The target was an Asp23/Gls24 family envelope stress response protein from Pseudonocardiaceae.

Target sequence: MEPAEHVEPAERVEAALLAHPSVARLHGGFASYLPGRRVDGVRLTDRTAVSVVLRAGRPIPEVVEELRAAVREVAGPAPVDITVADLEDL

Starting nanobody, numbered sequentially along the chain: QVQLVESGGGLVQAGGSLRLSCAASGFTFGDFGLAWFRRAPGKEREFVAAIVWKYGITFYTDSVKGRFTISRDHAKNTVSLQMNSLRPEDTAVYYCATQEGKRGPLYWGQGTRVTVSA

Co-folded model of the target and the binder:
Amino acid sequence: MEPAEHVEPAERVEAALLAHPSVARLHGGFASYLPGRRVDGVRLTDRTAVSVVLRAGRPIPEVVEELRAAVREVAGPAPVDITVADLEDL
Amino acid sequence: QVQLVESGGGLVQAGGSLRLSCAASGFTFGDFGLAWFRRAPGKEREFVAAIVWKYGITFYTDSVKGRFTISRDHAKNTVSLQMNSLRPEDTAVYYCATQEGKRGPLYWGQGTRVTVSA
Repeated sequence: MEPAEHVEPAERVEAALLAHPSVARLHGGFASYLPGRRVDGVRLTDRTAVSVVLRAGRPIPEVVEELRAAVREVAGPAPVDITVADLEDL
Repeated sequence: QVQLVESGGGLVQAGGSLRLSCAASGFTFGDFGLAWFRRAPGKEREFVAAIVWKYGITFYTDSVKGRFTISRDHAKNTVSLQMNSLRPEDTAVYYCATQEGKRGPLYWGQGTRVTVSA
């Protein structure tokens, strides 16, 4: 058991999404529940579902495809569903 | 106080290379990442590349894949962007950006200018 270096899959997905500057935050319409904590906006089943609030200013389809690629890098080949829950004005 | 400082910009001929660097102070790159954006004259900022600091996972916009490489240096607390096979359309001011925490503001550097001549 390697608890000090273990990072849950949902936490990896969260970090990948928040690394993208067009993502203002994850949206809490759903969540992943971990021991002692919660990751809003990520659900991992046979699909990876994410919900995000984006910063305005870029074409949404382009941002979504960048996020899809990022999620696949950290969570593997499962299909990715991305919900844009809101846009944050500049 | 978080500060990001870009360096390494300059003038190069098409086909040439540059290496940009983004140094952070008042901030430790943590669970999240750092991204490079660029703004060409008369255009909106566009995403170039990002790295998730903790895992080293990288993402690139399609137009730079295979030509640009983003990397991190833990010892210097820096992120670099190696730009190869530069084209005139890569001409822009390049900015690094990072978000403090899950809901914090987005911090931007002041930018470094890259000019690629035909």

All structures and binding outcomes here were predicted by computation, and none was measured.

The first variant, with alanine 50 to valine, isoleucine 57 to asparagine and phenylalanine 59 to leucine, was predicted to be a far weaker binder than the starting design, which remained the baseline. In the original CDR2, Ile57 rested on target Glu73 and Val74, Phe59 lay against target Ala16 and Ala70, and Ala50 grazed target Ala19. The variant could not be placed reliably. Poorer hydrophobic cover of these helices was a plausible cause, though no single mutation could be blamed.

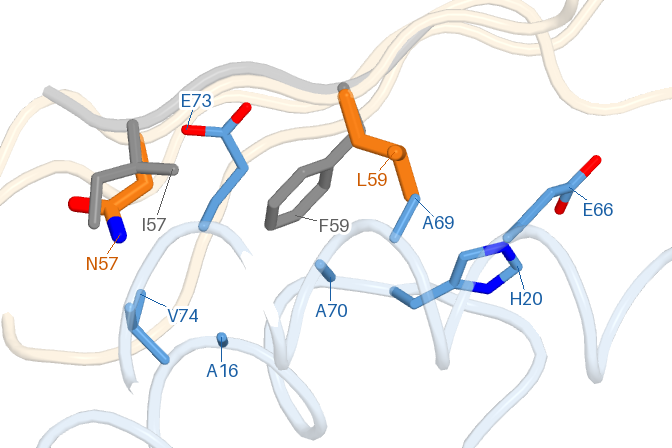
Phenylalanine 59 to leucine and isoleucine 57 to asparagine, overlaid on the earlier pose near target Ala16, Ala70 and Val74, with old side chains gray, new ones orange and target residues blue. Each close-up shows one of several predicted models, with close polar atoms joined by dashes; a bond that most other predictions lack is treated as absent in the text.

Introducing aspartate 31 to phenylalanine, glutamine 99 to arginine and leucine 106 to isoleucine left predicted binding about the same, so the baseline stood. In CDR3, Gln99 had hydrogen-bonded to the target's Arg55 and Ala24 backbone. Arg99 reached the backbone of target Leu18, Val23 and Ala24, but brought a like charge close to Arg55. Binder Ile106 kept leucine's contacts, and Phe31 found no lasting partner. Even with new contacts from binder Phe37, Arg45 and Lys65, there was no net gain.

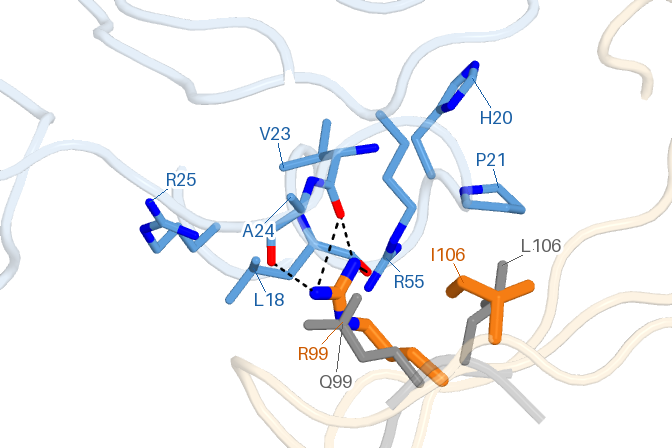
Glutamine 99 to arginine and leucine 106 to isoleucine, with target Leu18, Pro21, Ala24 and Arg55.

After tryptophan 53 to isoleucine, threonine 58 to alanine and glutamine 99 to arginine, computed binding was better, and this variant became the baseline. Binder Arg99 leaned on target Leu18 and hydrogen-bonded to the backbone of Val23 and Ala24, a job suited to its long chain and several donors. Binder residue 53 made no consistent contact in either form, and Ala58 only brushed target Glu73. Arginine offered the most visible explanation, but it had brought no gain in different company, so the credit belonged to the set.

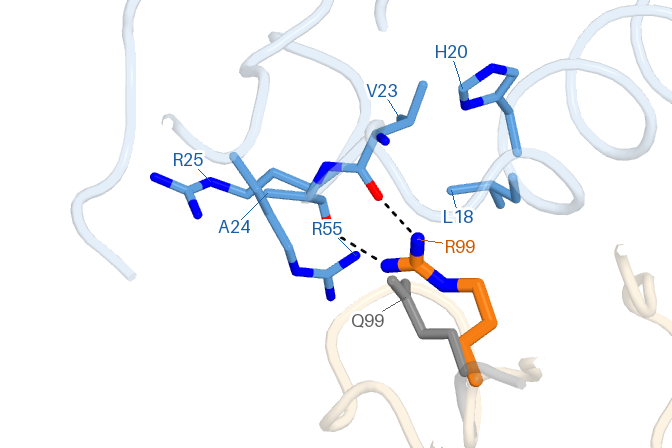
Glutamine 99 to arginine, beside target Leu18, Val23, Ala24 and Arg55.

Arginine 99 to isoleucine, glycine 104 to glutamate and proline 105 to glutamine together underperformed the baseline by a wide margin in the prediction. No trustworthy binding mode emerged. Isoleucine has no side-chain donors to replace the hydrogen bonds of binder Arg99. Binder Gly104 and Pro105 had only skimmed target Arg55, but replacing a glycine and a proline could also have reshaped CDR3.

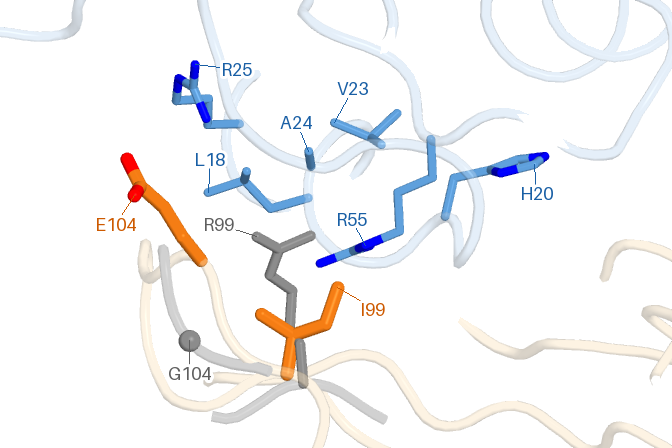
Arginine 99 to isoleucine and glycine 104 to glutamate, with target Leu18, Ala24 and Arg55.

The glycine 104 to serine variant was a weaker predicted binder than the baseline and was dropped. Binder Ser104 made a backbone hydrogen bond to target Arg55, which glycine had hardly touched, so the contacts did not explain the loss.

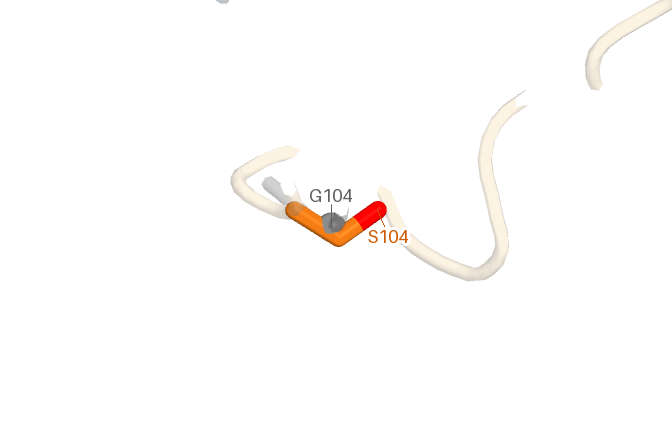
Glycine 104 to serine, with no target residue near enough to draw.

Introducing phenylalanine 59 to tyrosine raised predicted binding, and the mutation was carried forward. The ring stayed against target Ala16, Ala70 and Glu73 and gained a hydrogen bond to the Ala16 backbone, while binder Ala50 settled against target Ala19. Small alanine side chains can leave a helix backbone within reach, which probably let the new hydroxyl add a polar anchor without sacrificing the ring's packing.

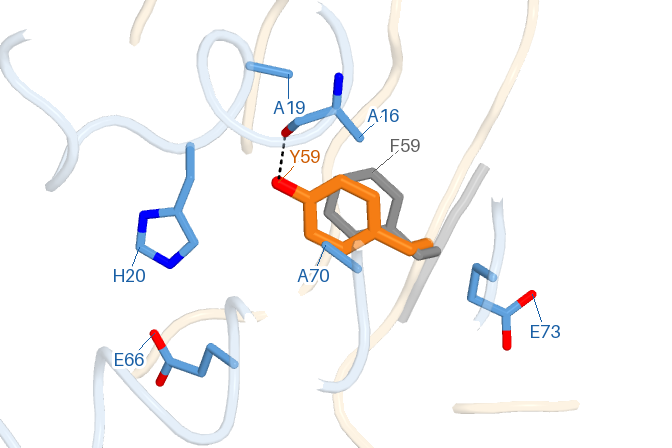
Phenylalanine 59 to tyrosine, among target Ala16, Ala70 and Glu73.

Modelled binding after leucine 34 to valine, tyrosine 55 to phenylalanine and tyrosine 59 to phenylalanine was worse than the baseline's. Binder Phe59 lost the hydrogen bond to target Ala16, and binder residues 34 and 50 eased away from target Ala19. Binder Phe55 still covered target Val7 and Ala15 and added Arg12. Undoing the previous gain seemed the likeliest cause, and the set was not kept.

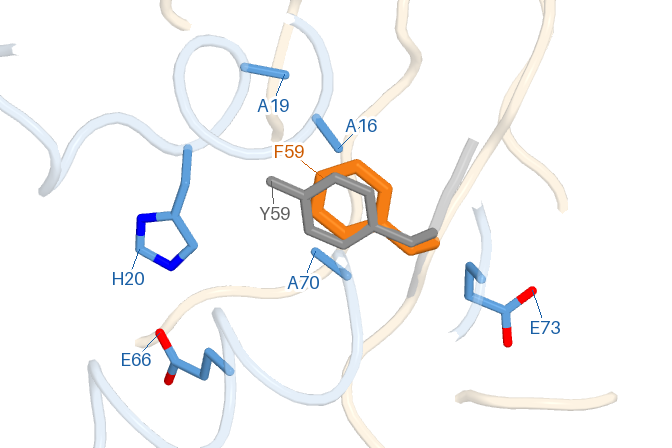
Tyrosine 59 to phenylalanine, near target Ala16, Ala19 and Ala70.

The combination of leucine 34 to isoleucine, arginine 99 to tyrosine and leucine 106 to tyrosine fell far below the baseline in predicted binding. The nanobody no longer had a convincing position on the target. Tyrosine probably could not reproduce the bonds from binder Arg99 to the target backbone, and a larger ring might have crowded the spot where binder Leu106 met target Pro21 and Arg55.

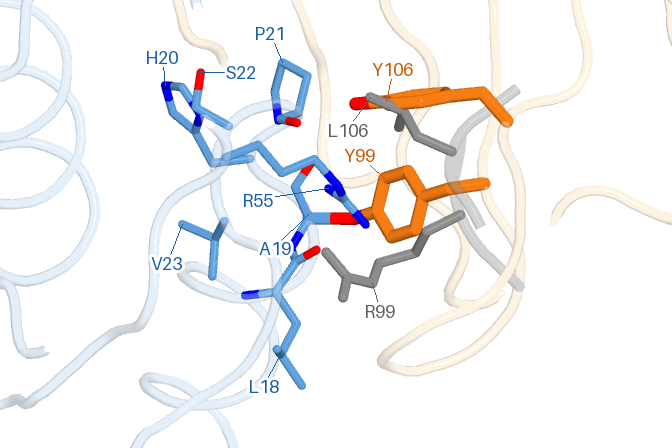
Arginine 99 to tyrosine and leucine 106 to tyrosine, with target Leu18, Pro21, Val23 and Arg55.

The glycine 104 to serine variant, now made on the baseline carrying Tyr59, was predicted to bind about as well as that baseline. Here glycine and serine both hydrogen-bonded to target Arg55 through their backbone, an interaction that needs no side chain. Serine had helped in neither background, and glycine stayed.

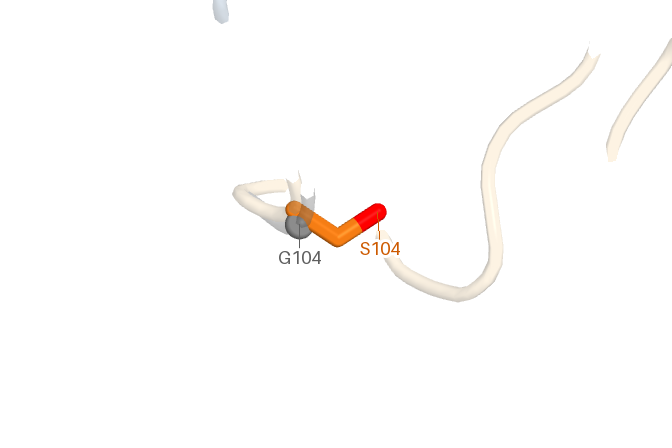
Glycine 104 to serine, shown without target residues because none lay close enough.

Introducing leucine 106 to isoleucine left expected binding intact. Both isomers sat against target Pro21 and Arg55, although binder Ala50 lost its packing with target Ala19. This CDR3 site appeared to accept either branching pattern in a medium-sized aliphatic side chain, and leucine was retained.

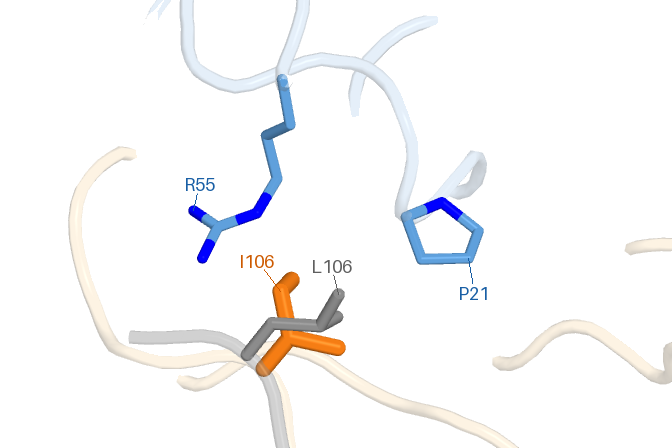
Leucine 106 to isoleucine, next to target Pro21 and Arg55.

With tyrosine 55 to phenylalanine alone, predicted binding was on par with the baseline, which was unchanged. Either ring covered target Val7 and Ala15, so this hydroxyl looked dispensable, unlike that of binder Tyr59. The contact between binder Ala50 and target Ala19 again disappeared at no evident cost.

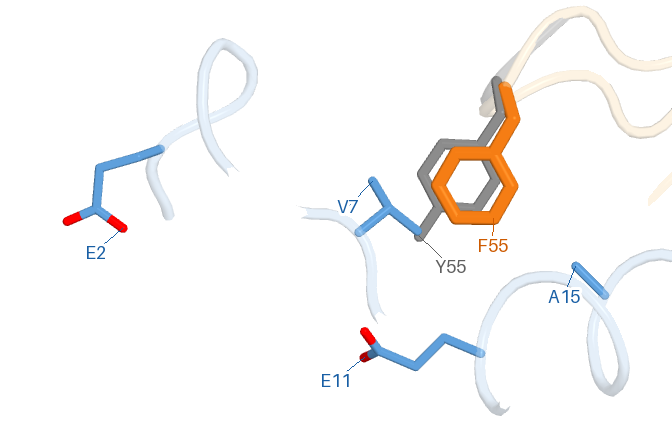
Tyrosine 55 to phenylalanine, beside target Val7, Glu11 and Ala15.

Set against the baseline, arginine 103 to tyrosine matched it in computed binding and was not adopted. Binder Arg103 had lain against target Arg25 despite their shared positive charge. Tyrosine kept the contact without the repulsion, and binder Arg99 gained a hydrogen bond to the target His20 backbone, while binder Ala50 slipped off target Ala19. The even result suggested that the charge pairing had been only a minor burden.

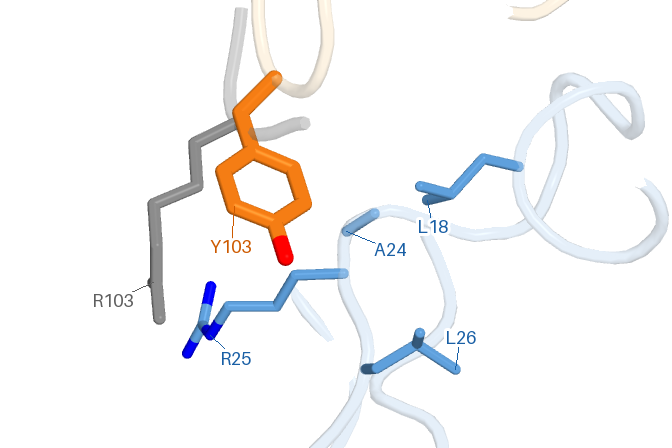
Arginine 103 to tyrosine, with target Leu18, Ala24 and Arg25.

The variant with tyrosine 59 to asparagine, lysine 102 to tyrosine and leucine 106 to phenylalanine was a much weaker binder in the prediction, with no dependable docked structure. Asparagine removed the ring that had spanned target Ala16 and Ala70, tyrosine could not replace the salt bridge from binder Lys102 to target Glu14, and phenylalanine added bulk where leucine had met target Pro21. Any of these could have contributed.

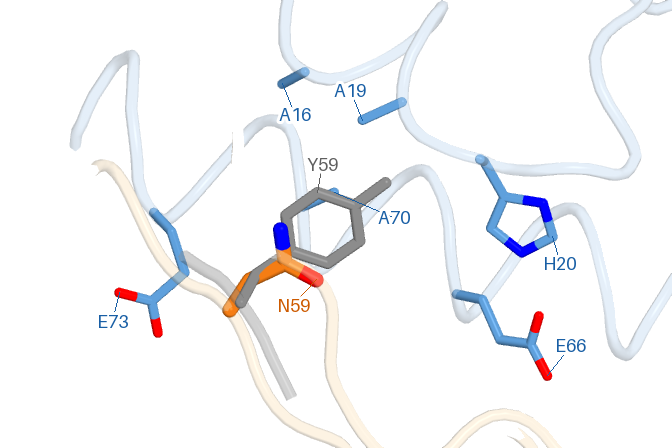
Tyrosine 59 to asparagine, with target Ala16, Ala70 and Glu73.

Introducing arginine 99 to tryptophan sharply lowered predicted binding and left the nanobody without a well-defined placement. This single mutation isolated the importance of binder position 99. Arginine had hydrogen-bonded to the backbone of target Leu18, Val23 and Ala24, and a rigid indole with just one donor probably could neither fit the same way nor satisfy those groups. Removing the like charge near target Arg55 did not compensate.

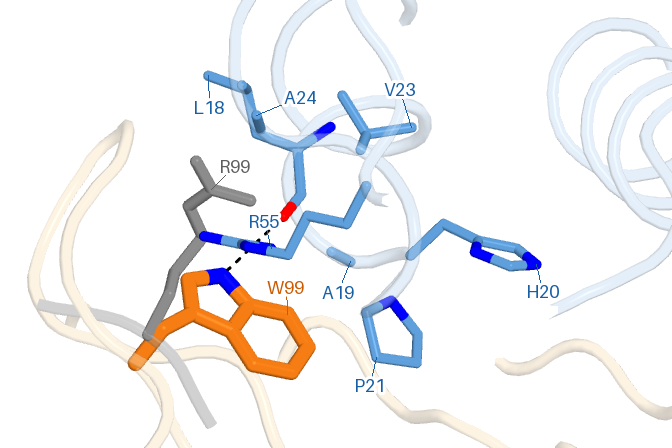
Arginine 99 to tryptophan, near target Leu18, Val23, Ala24 and Arg55.

Binding after isoleucine 57 to tyrosine was modelled as level with the baseline, so isoleucine stayed. The larger side chain kept target Val74 and reached Arg12. Meanwhile, binder Ala50 lost target Ala19, and binder Arg99 lost its hydrogen bond to target Leu18. The site seemed to have room for a ring without rewarding it.

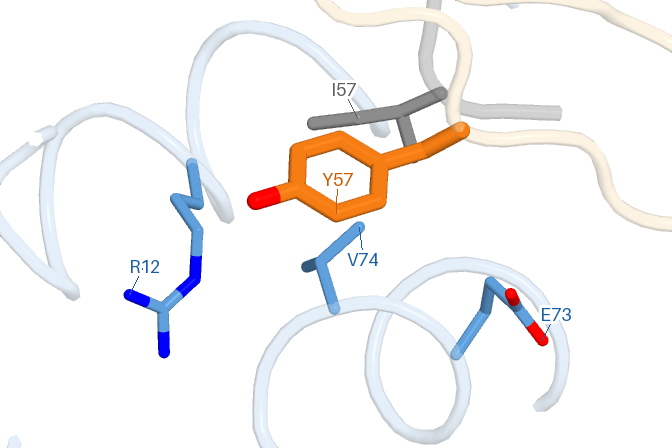
Isoleucine 57 to tyrosine, beside target Arg12, Glu73 and Val74.

Taken together, phenylalanine 32 to valine, leucine 34 to aspartate and proline 105 to glycine roughly equalled the baseline in predicted binding and were left behind. Binder Val32 only grazed target Leu18, where phenylalanine had packed, and binder residues 34 and 105 remained marginal. New backbone hydrogen bonds from binder Arg45 to target Arg58 and from binder Tyr55 to target Arg12 might have offset a loss, or the CDR1 ring might simply have contributed little.

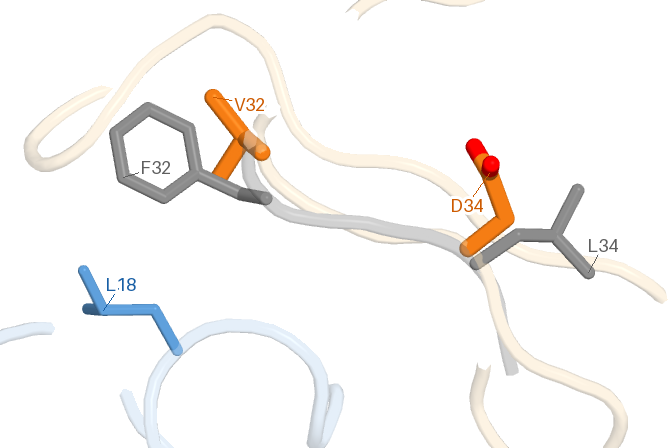
Phenylalanine 32 to valine and leucine 34 to aspartate, with target Leu18.

The variant combining lysine 54 to leucine, arginine 99 to leucine and arginine 103 to serine was expected to bind far more weakly than the baseline, and it gave no credible complex. Binder Lys54 had lacked a regular partner, while Arg103 had rested on target Arg25. Loss of the hydrogen bonds from binder Arg99 was the leading suspect, since every variant replacing that arginine had fared similarly, though the other mutations could not be cleared.

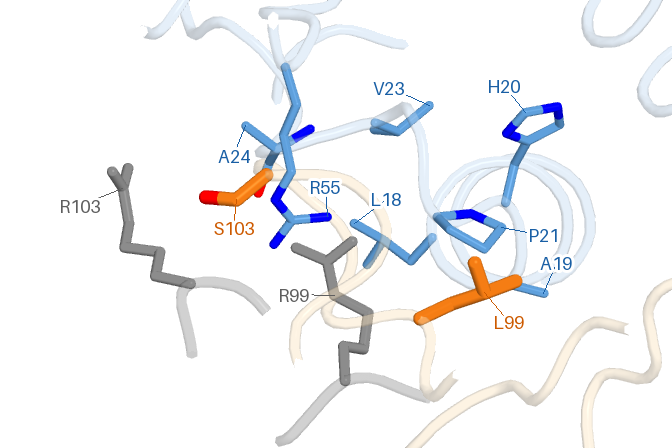
Arginine 99 to leucine and arginine 103 to serine, superimposed on the earlier pose with target Leu18, Val23 and Ala24.

Introducing phenylalanine 32 to arginine raised computed binding, making this variant the baseline. Binder Phe32 had leaned on target Leu18, whereas Arg32 held no persistent contact, so the contacts did not account for the gain. A longer-range attraction to acidic target residues such as Glu11 and Glu14 was conceivable, but only a guess.

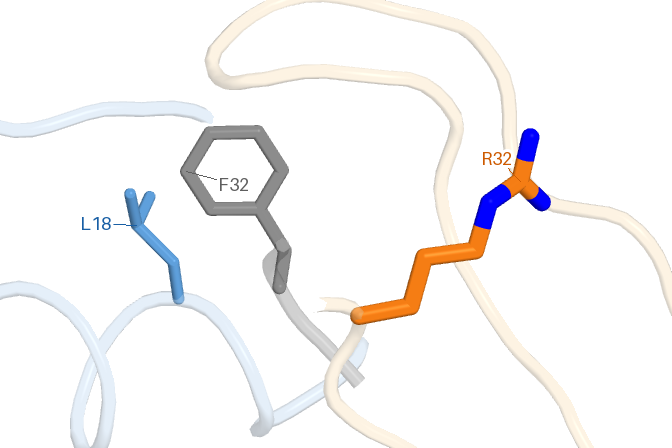
Phenylalanine 32 to arginine, near target Leu18.

After alanine 58 to threonine, tyrosine 59 to phenylalanine and lysine 102 to arginine, predicted binding was far worse than the baseline's. Binder Arg102 preserved the salt bridge to target Glu14, and binder residue 58 still just brushed target Glu73. However, binder Phe59 gave up the hydrogen bond to target Ala16, and framework Trp108 came off target Pro21. The missing hydroxyl fitted the earlier results, but might not have explained the full size of the drop.

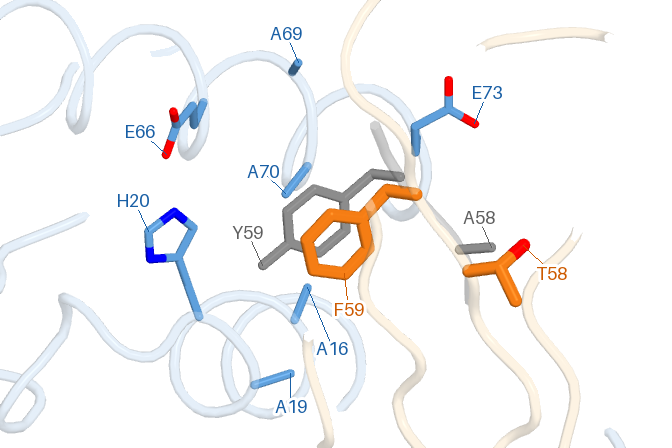
Tyrosine 59 to phenylalanine and alanine 58 to threonine, with target Ala16, Ala70 and Glu73.

The best design overall carried phenylalanine 32 to arginine, tryptophan 53 to isoleucine, threonine 58 to alanine, phenylalanine 59 to tyrosine and glutamine 99 to arginine. Its interface was modelled with confidence, and its predicted binding was far better than the starting design's.

Final sequence: QVQLVESGGGLVQAGGSLRLSCAASGFTFGDRGLAWFRRAPGKEREFVAAIVIKYGIAYYTDSVKGRFTISRDHAKNTVSLQMNSLRPEDTAVYYCATREGKRGPLYWGQGTRVTVSA

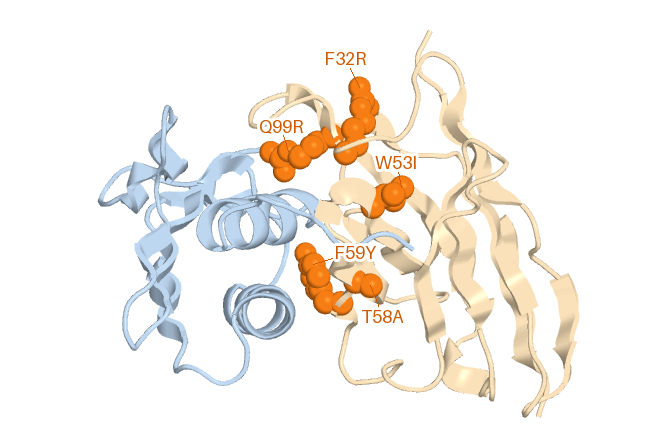
The whole final complex, with the target pale blue, the binder pale orange and side chains that differ from the start as orange spheres.

The predictions favored a binder that hydrogen-bonded to this target's backbone from well-packed side chains: arginine at 99 for target Val23 and Ala24, and tyrosine at 59 for target Ala16. Around these, the favored design had Lys102 paired with target Glu14, and Phe37, Leu106 and Trp108 against target Pro21, although the framework residues were never varied. In the binder, leucine or isoleucine served at 106, tyrosine or phenylalanine at 55, and isoleucine or tyrosine at 57, while arginine beat phenylalanine at 32 for unclear reasons.

The predictions argued against hydrophobic or aromatic replacements at binder position 99 and against losing the tyrosine at 59, and they gave no reason to replace Gly104. Aromatics at 106 remained suspect, having appeared only in combinations with much weaker predicted binding.